Interviewer: The target is a nucleotidyltransferase domain-containing protein from a Saprospiraceae bacterium, and the binder is a 76-residue minibinder.

Target sequence: MLTRKALTNLLTGVFNELVDMGLRPDRMILFGSYAKGNIHAYSDVDLAIWNKKFIGEGLIDFELVQPVLRKFRAVNSIDFKMYPTGATAENFDPFIEEIERDGMLWVPEVNALQKVHSVSKSHFST

Starting binder: DLADKIREVQLERIGDDRYELTFRLDDPDARRYAVFVRSDGGRAHPAYRYGDDPFRFLFRDRDGFLDGFEILVLRR

What is the site like?

Designer: It combines exposed hydrophobic residues, including the target's L59, F62 and F95, with charged ones such as D44, D79, K81 and E98. Every structure and outcome here is computed, not measured.

Interviewer: Is the R18S, A44V, L74M variant predicted to bind worse than the start?

Designer: Yes, far worse, with no reliable pose. Binder R18 pairs with target E97, while A44 and L74 touch target L59. A44 also hydrogen-bonds through its backbone to target E57 and G58, so valine may crowd a close fit.

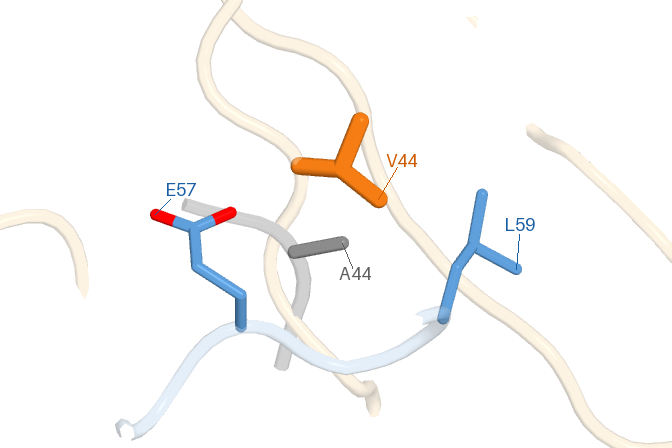
A44V near target E57 and L59, with the old side chain gray, the new orange and target residues blue. Only one of the repeated predictions is pictured each time, with dashes for its possible hydrogen bonds; a bond that most other predictions lack is treated as absent in the text.

Interviewer: Is the A44G, F59M version a better predicted binder?

Designer: No, a poorer one, and its placement is uncertain. Binder F59 only grazes target P94. Glycine removes the methyl against target L59 and may loosen the loop.

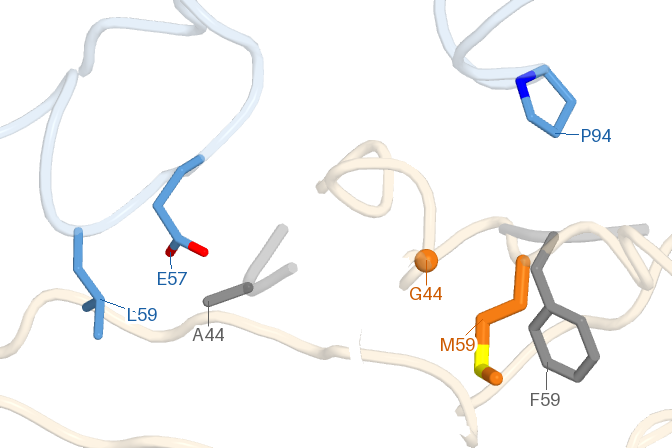
A44G and F59M, laid onto the earlier pose, with target E57, L59 and P94.

Interviewer: Claim: Y48H improves predicted binding. Agree or disagree?

Designer: Agree, and it becomes the parent sequence, the design to beat. In this binder loop, tyrosine contacts target F31, D46, K81 and F95; histidine keeps K81 and F95. The smaller ring may fit more easily, and binder R76 gains contacts with target S77 and D79.

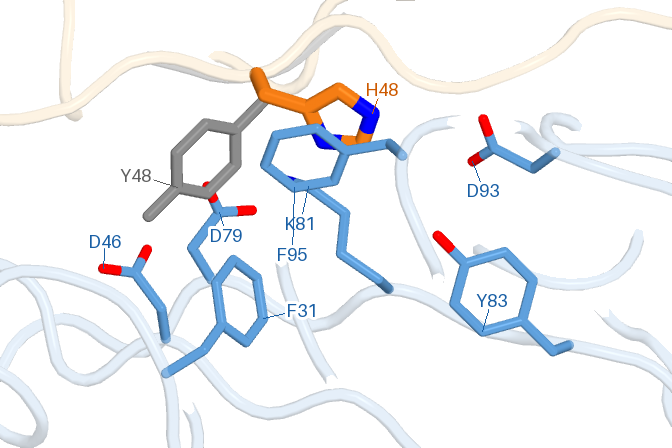
Y48H among target F31, D46, D79, K81 and F95.

Interviewer: Is F36Y with A44I expected to bind worse than the parent sequence?

Designer: Yes, much worse, without a dependable pose. Binder F36 lies on a strand against target G58, L59 and F62. A hydroxyl may suit that greasy patch poorly, or isoleucine may crowd the backbone bonds at binder 44.

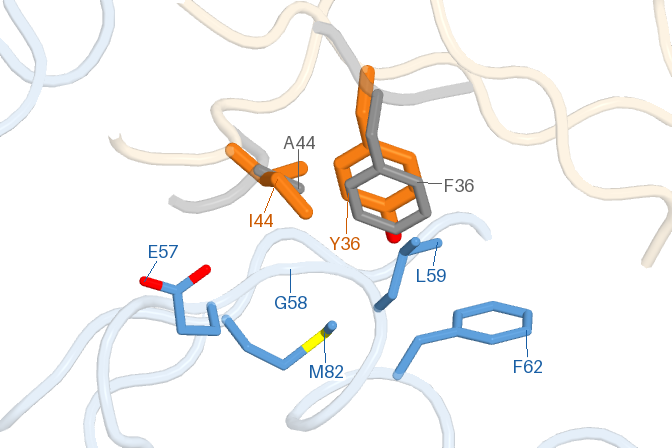
F36Y and A44I with target E57, G58, L59 and F62.

Interviewer: Does R31M with R75M make a better predicted binder?

Designer: No, they're on par, so the parent stays. Methionine at binder 31 rests on target Y42 as arginine does, suggesting the charge is dispensable. Binder 75 gains a backbone bond to target Q66, while R76 loses its bond to target S77.

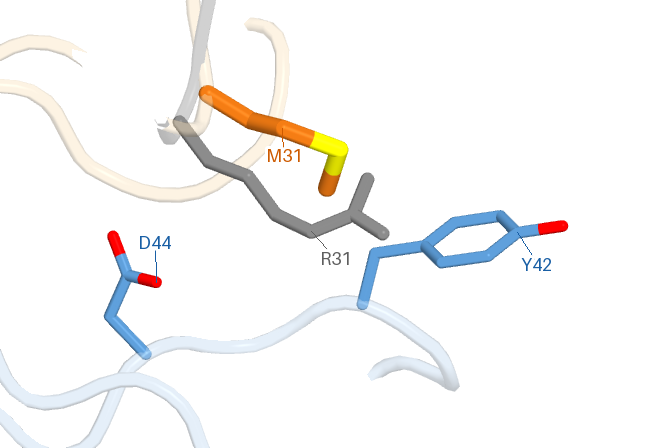
R31M beside target Y42 and D44.

Interviewer: Claim: the R31F, A44L, R76M variant binds better in the model. Agree?

Designer: Disagree; it is far worse, with no trustworthy pose. Methionine cannot reproduce binder R76's salt bridges to target D44 and D79. But binder 44 grows again and the contact on target Y42 may change, so the cause is unresolved.

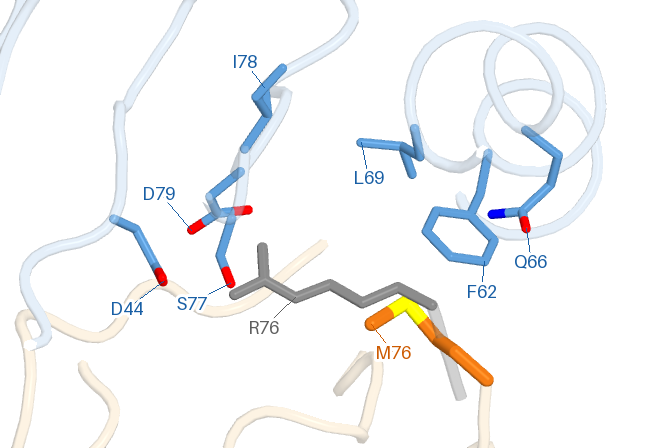
R76M with target D44, F62, S77 and D79.

Interviewer: Is Y50F with L74W predicted to be worse?

Designer: Yes. Phenylalanine at binder 50 packs against more target residues but lacks the hydroxyl that bonds to target E98. Tryptophan at binder 74 keeps target L59 and loses F62. Either loss could matter.

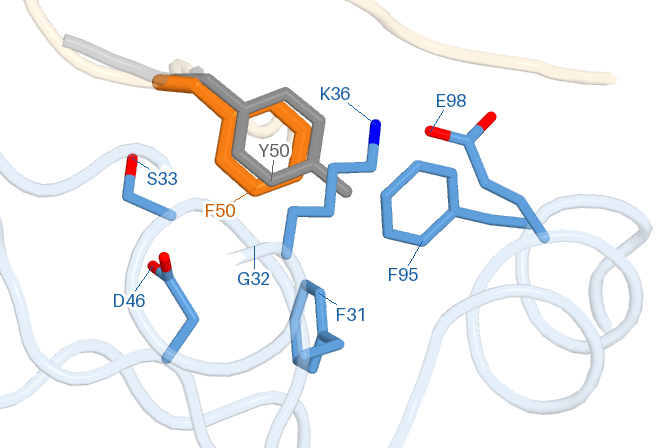
Y50F with target F31, G32, D46, F95 and E98.

Interviewer: Is the R43H version a better binder by prediction?

Designer: No, about level, and it is not kept. Both side chains in this binder loop lean on target E57, and the hydrogen bond simply moves from target I55's backbone to G56's.

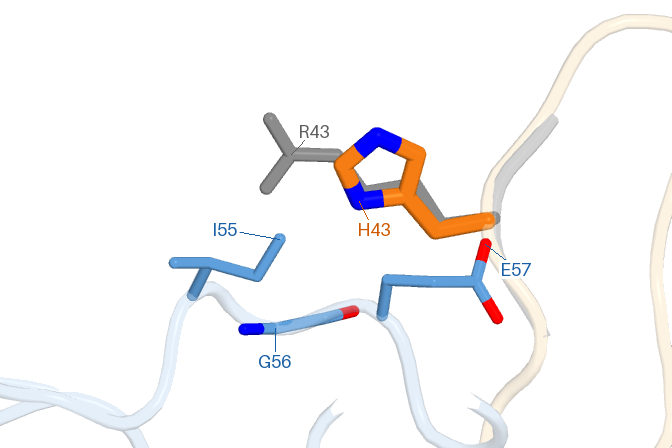
R43H beside target I55, G56 and E57.

Interviewer: Claim: R18A, P46K and R60P together improve predicted binding. Your view?

Designer: I disagree; it is worse. Lysine at binder 46 gains a salt bridge to target D79, but alanine gives up the one to target E97, and proline loses the bond to target E90's backbone. The losses apparently outweigh the gains.

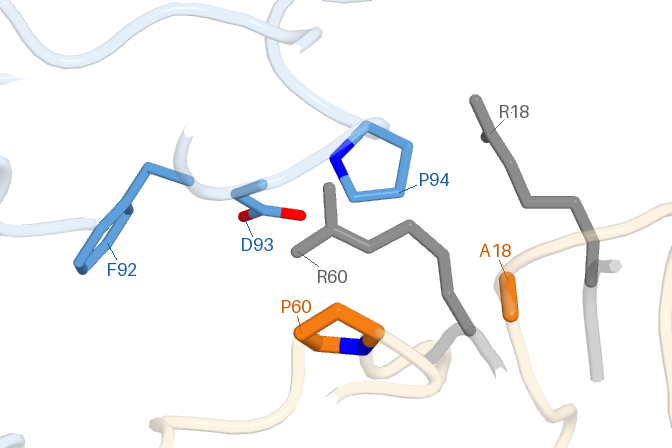
R60P and R18A, with the old binder laid onto the new pose, near target F92, D93 and P94.

Interviewer: Is R38L computed to bind worse?

Designer: Yes, although this binder strand residue only brushes target L59 and leucine makes no lasting contact. The effect looks indirect: binder R43 loses target I55 and E57, and binder Y50 its bond to target E98.

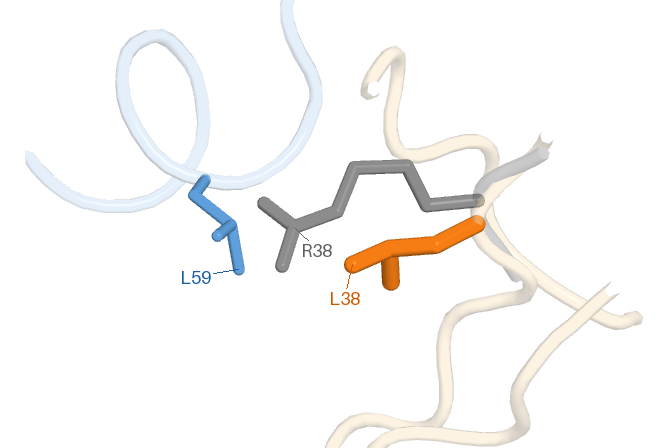
R38L near target L59.

Interviewer: Is the P46S, R62M variant a better predicted binder?

Designer: Yes, and it becomes the parent sequence. Proline at binder 46 merely touches target K81, whereas serine hydrogen-bonds to it through both backbone and side chain. That plausibly outweighs binder R62's lost bonds to target E90, though neither replacement appears alone.

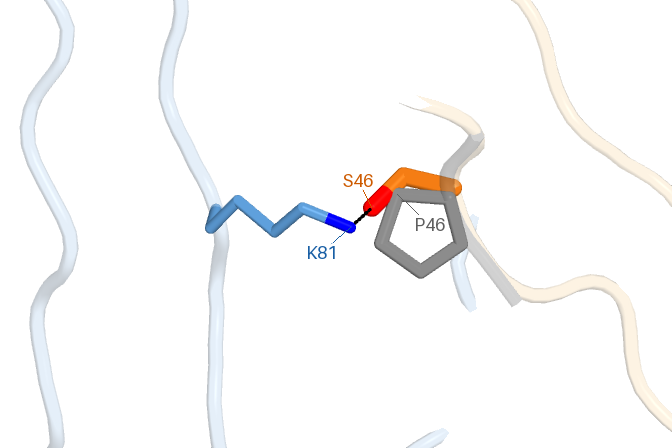
P46S beside target K81.

Interviewer: Claim: the D17R, F57L, R75P variant is expected to bind better. Agree?

Designer: Agree, and all three are carried forward. Binder 17 and 57 have no stable target contact before or after, and 75 still just skims target F62. Binder R60 newly reaches target N91 and F92, so the benefit may be indirect.

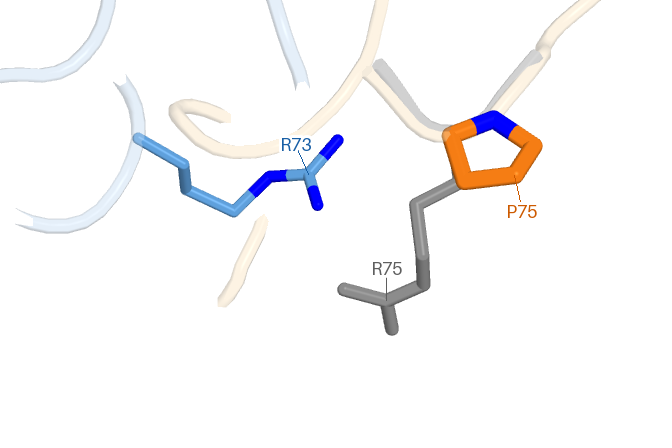
R75P near target R73.

Interviewer: Is the R18V, D63W, R76T variant worse in the predictions?

Designer: Yes, far worse. Threonine at binder 76 still touches target F62 but loses the salt bridge to target D44 and the bonds to R73, S77 and I78. Valine keeps target P94 but loses E97, and tryptophan finds no partner. The lost polar contacts are the likeliest cause.

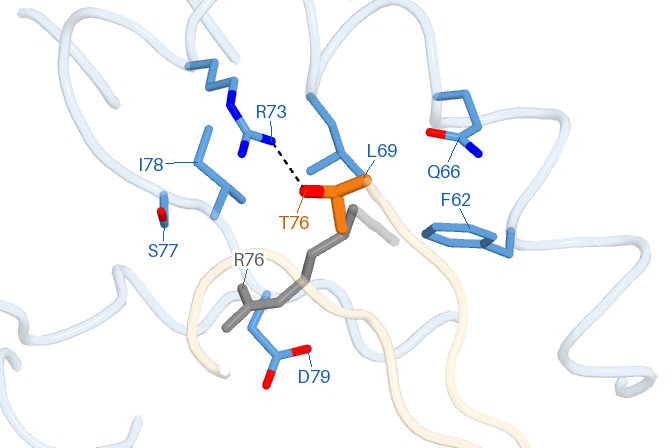
R76T with target F62, L69, R73, S77 and I78.

Interviewer: Does A47L give a better modelled binder?

Designer: No, a much poorer one. Neither residue holds a target contact, but binder S46 loses its side-chain bond to target K81, and binder Y50 leaves target F95. The added bulk may distort their shared loop.

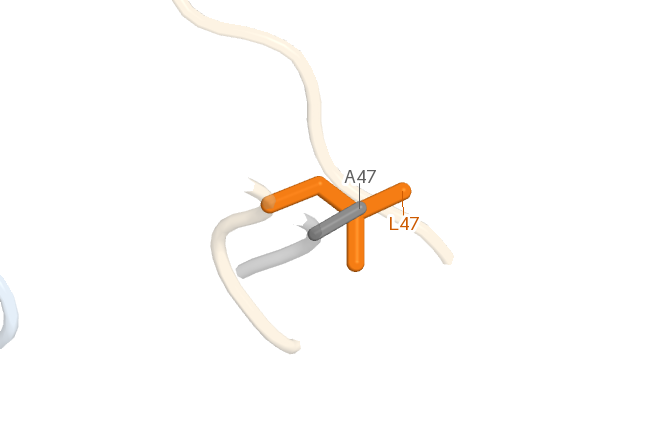
A47L, with no target residue close enough to draw.

Interviewer: Claim: R38V, Y50Q and L74Y together raise predicted affinity. Agree or disagree?

Designer: Disagree; it falls sharply. Glutamine at binder 50 keeps only target G32, losing F31, F95 and E98, which suggests the ring matters. Binder 38 stays marginal, and tyrosine at 74 adds target L59 to F62, evidently without compensating.

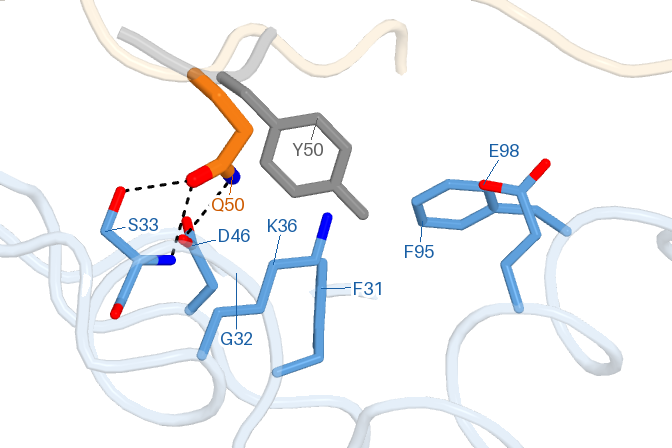
Y50Q with target F31, G32, F95 and E98.

Interviewer: Is H48E predicted to bind worse?

Designer: Yes. Glutamate forms a salt bridge with target K81 but sits close to target D46 and D79, which histidine by now touches and hydrogen-bonds, respectively. Repulsion probably outweighs the new pairing.

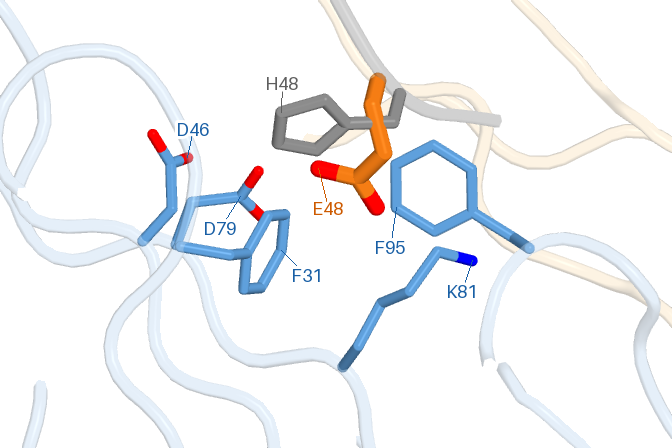
H48E among target F31, D46, D79, K81 and F95.

Interviewer: Is the Y19F, D61S, F65R variant a better predicted binder?

Designer: No, a far poorer one. None of these binder positions holds a target contact before or after. Binder H48 loses target D46 and binder Y50 loses target F31, but the contacts don't reveal why.

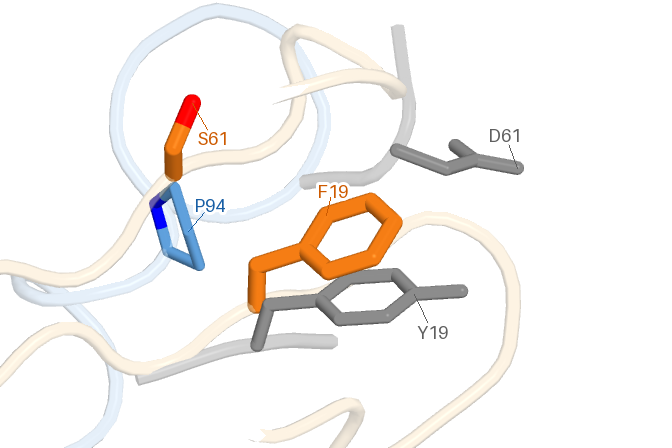
D61S and Y19F, with the old binder laid onto the new pose, near target P94.

Interviewer: Which design is best overall?

Designer: The one carrying D17R, P46S, Y48H, F57L, R62M and R75P. It is predicted to bind far better than the start, with a confidently modelled interface.

Final binder: DLADKIREVQLERIGDRRYELTFRLDDPDARRYAVFVRSDGGRAHSAHRYGDDPFRLLFRDMDGFLDGFEILVLPR

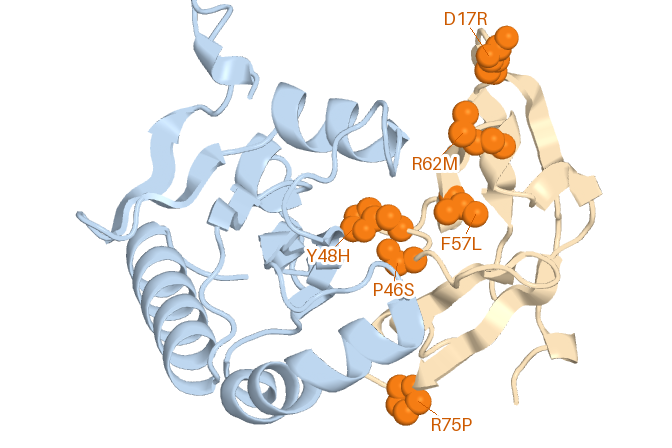
The final complex, target pale blue and binder pale orange, with changed side chains as orange spheres.

Interviewer: What does this target want from a binder?

Designer: The predictions favor hydrophobic cover for target L59 and F62, supplied by binder A34, F36, L72 and L74, and for target P94 and F95, supplied by binder L58. In the binder's loop, they favor alanine at 44 and 47, serine at 46 for target K81, histidine at 48, and tyrosine at 50 to reach target F95 and E98. Binder arginines 18, 56 and 76 pair with target E97, E98 and D44, and binder R60 bonds to the target backbone.

They disfavor bulk at binder 47, negative charge at 48 and leucine at 38. Replacing binder A44, Y50 or R76 also fares badly, though only ever alongside other replacements. Even positions that never touch the target deserve caution.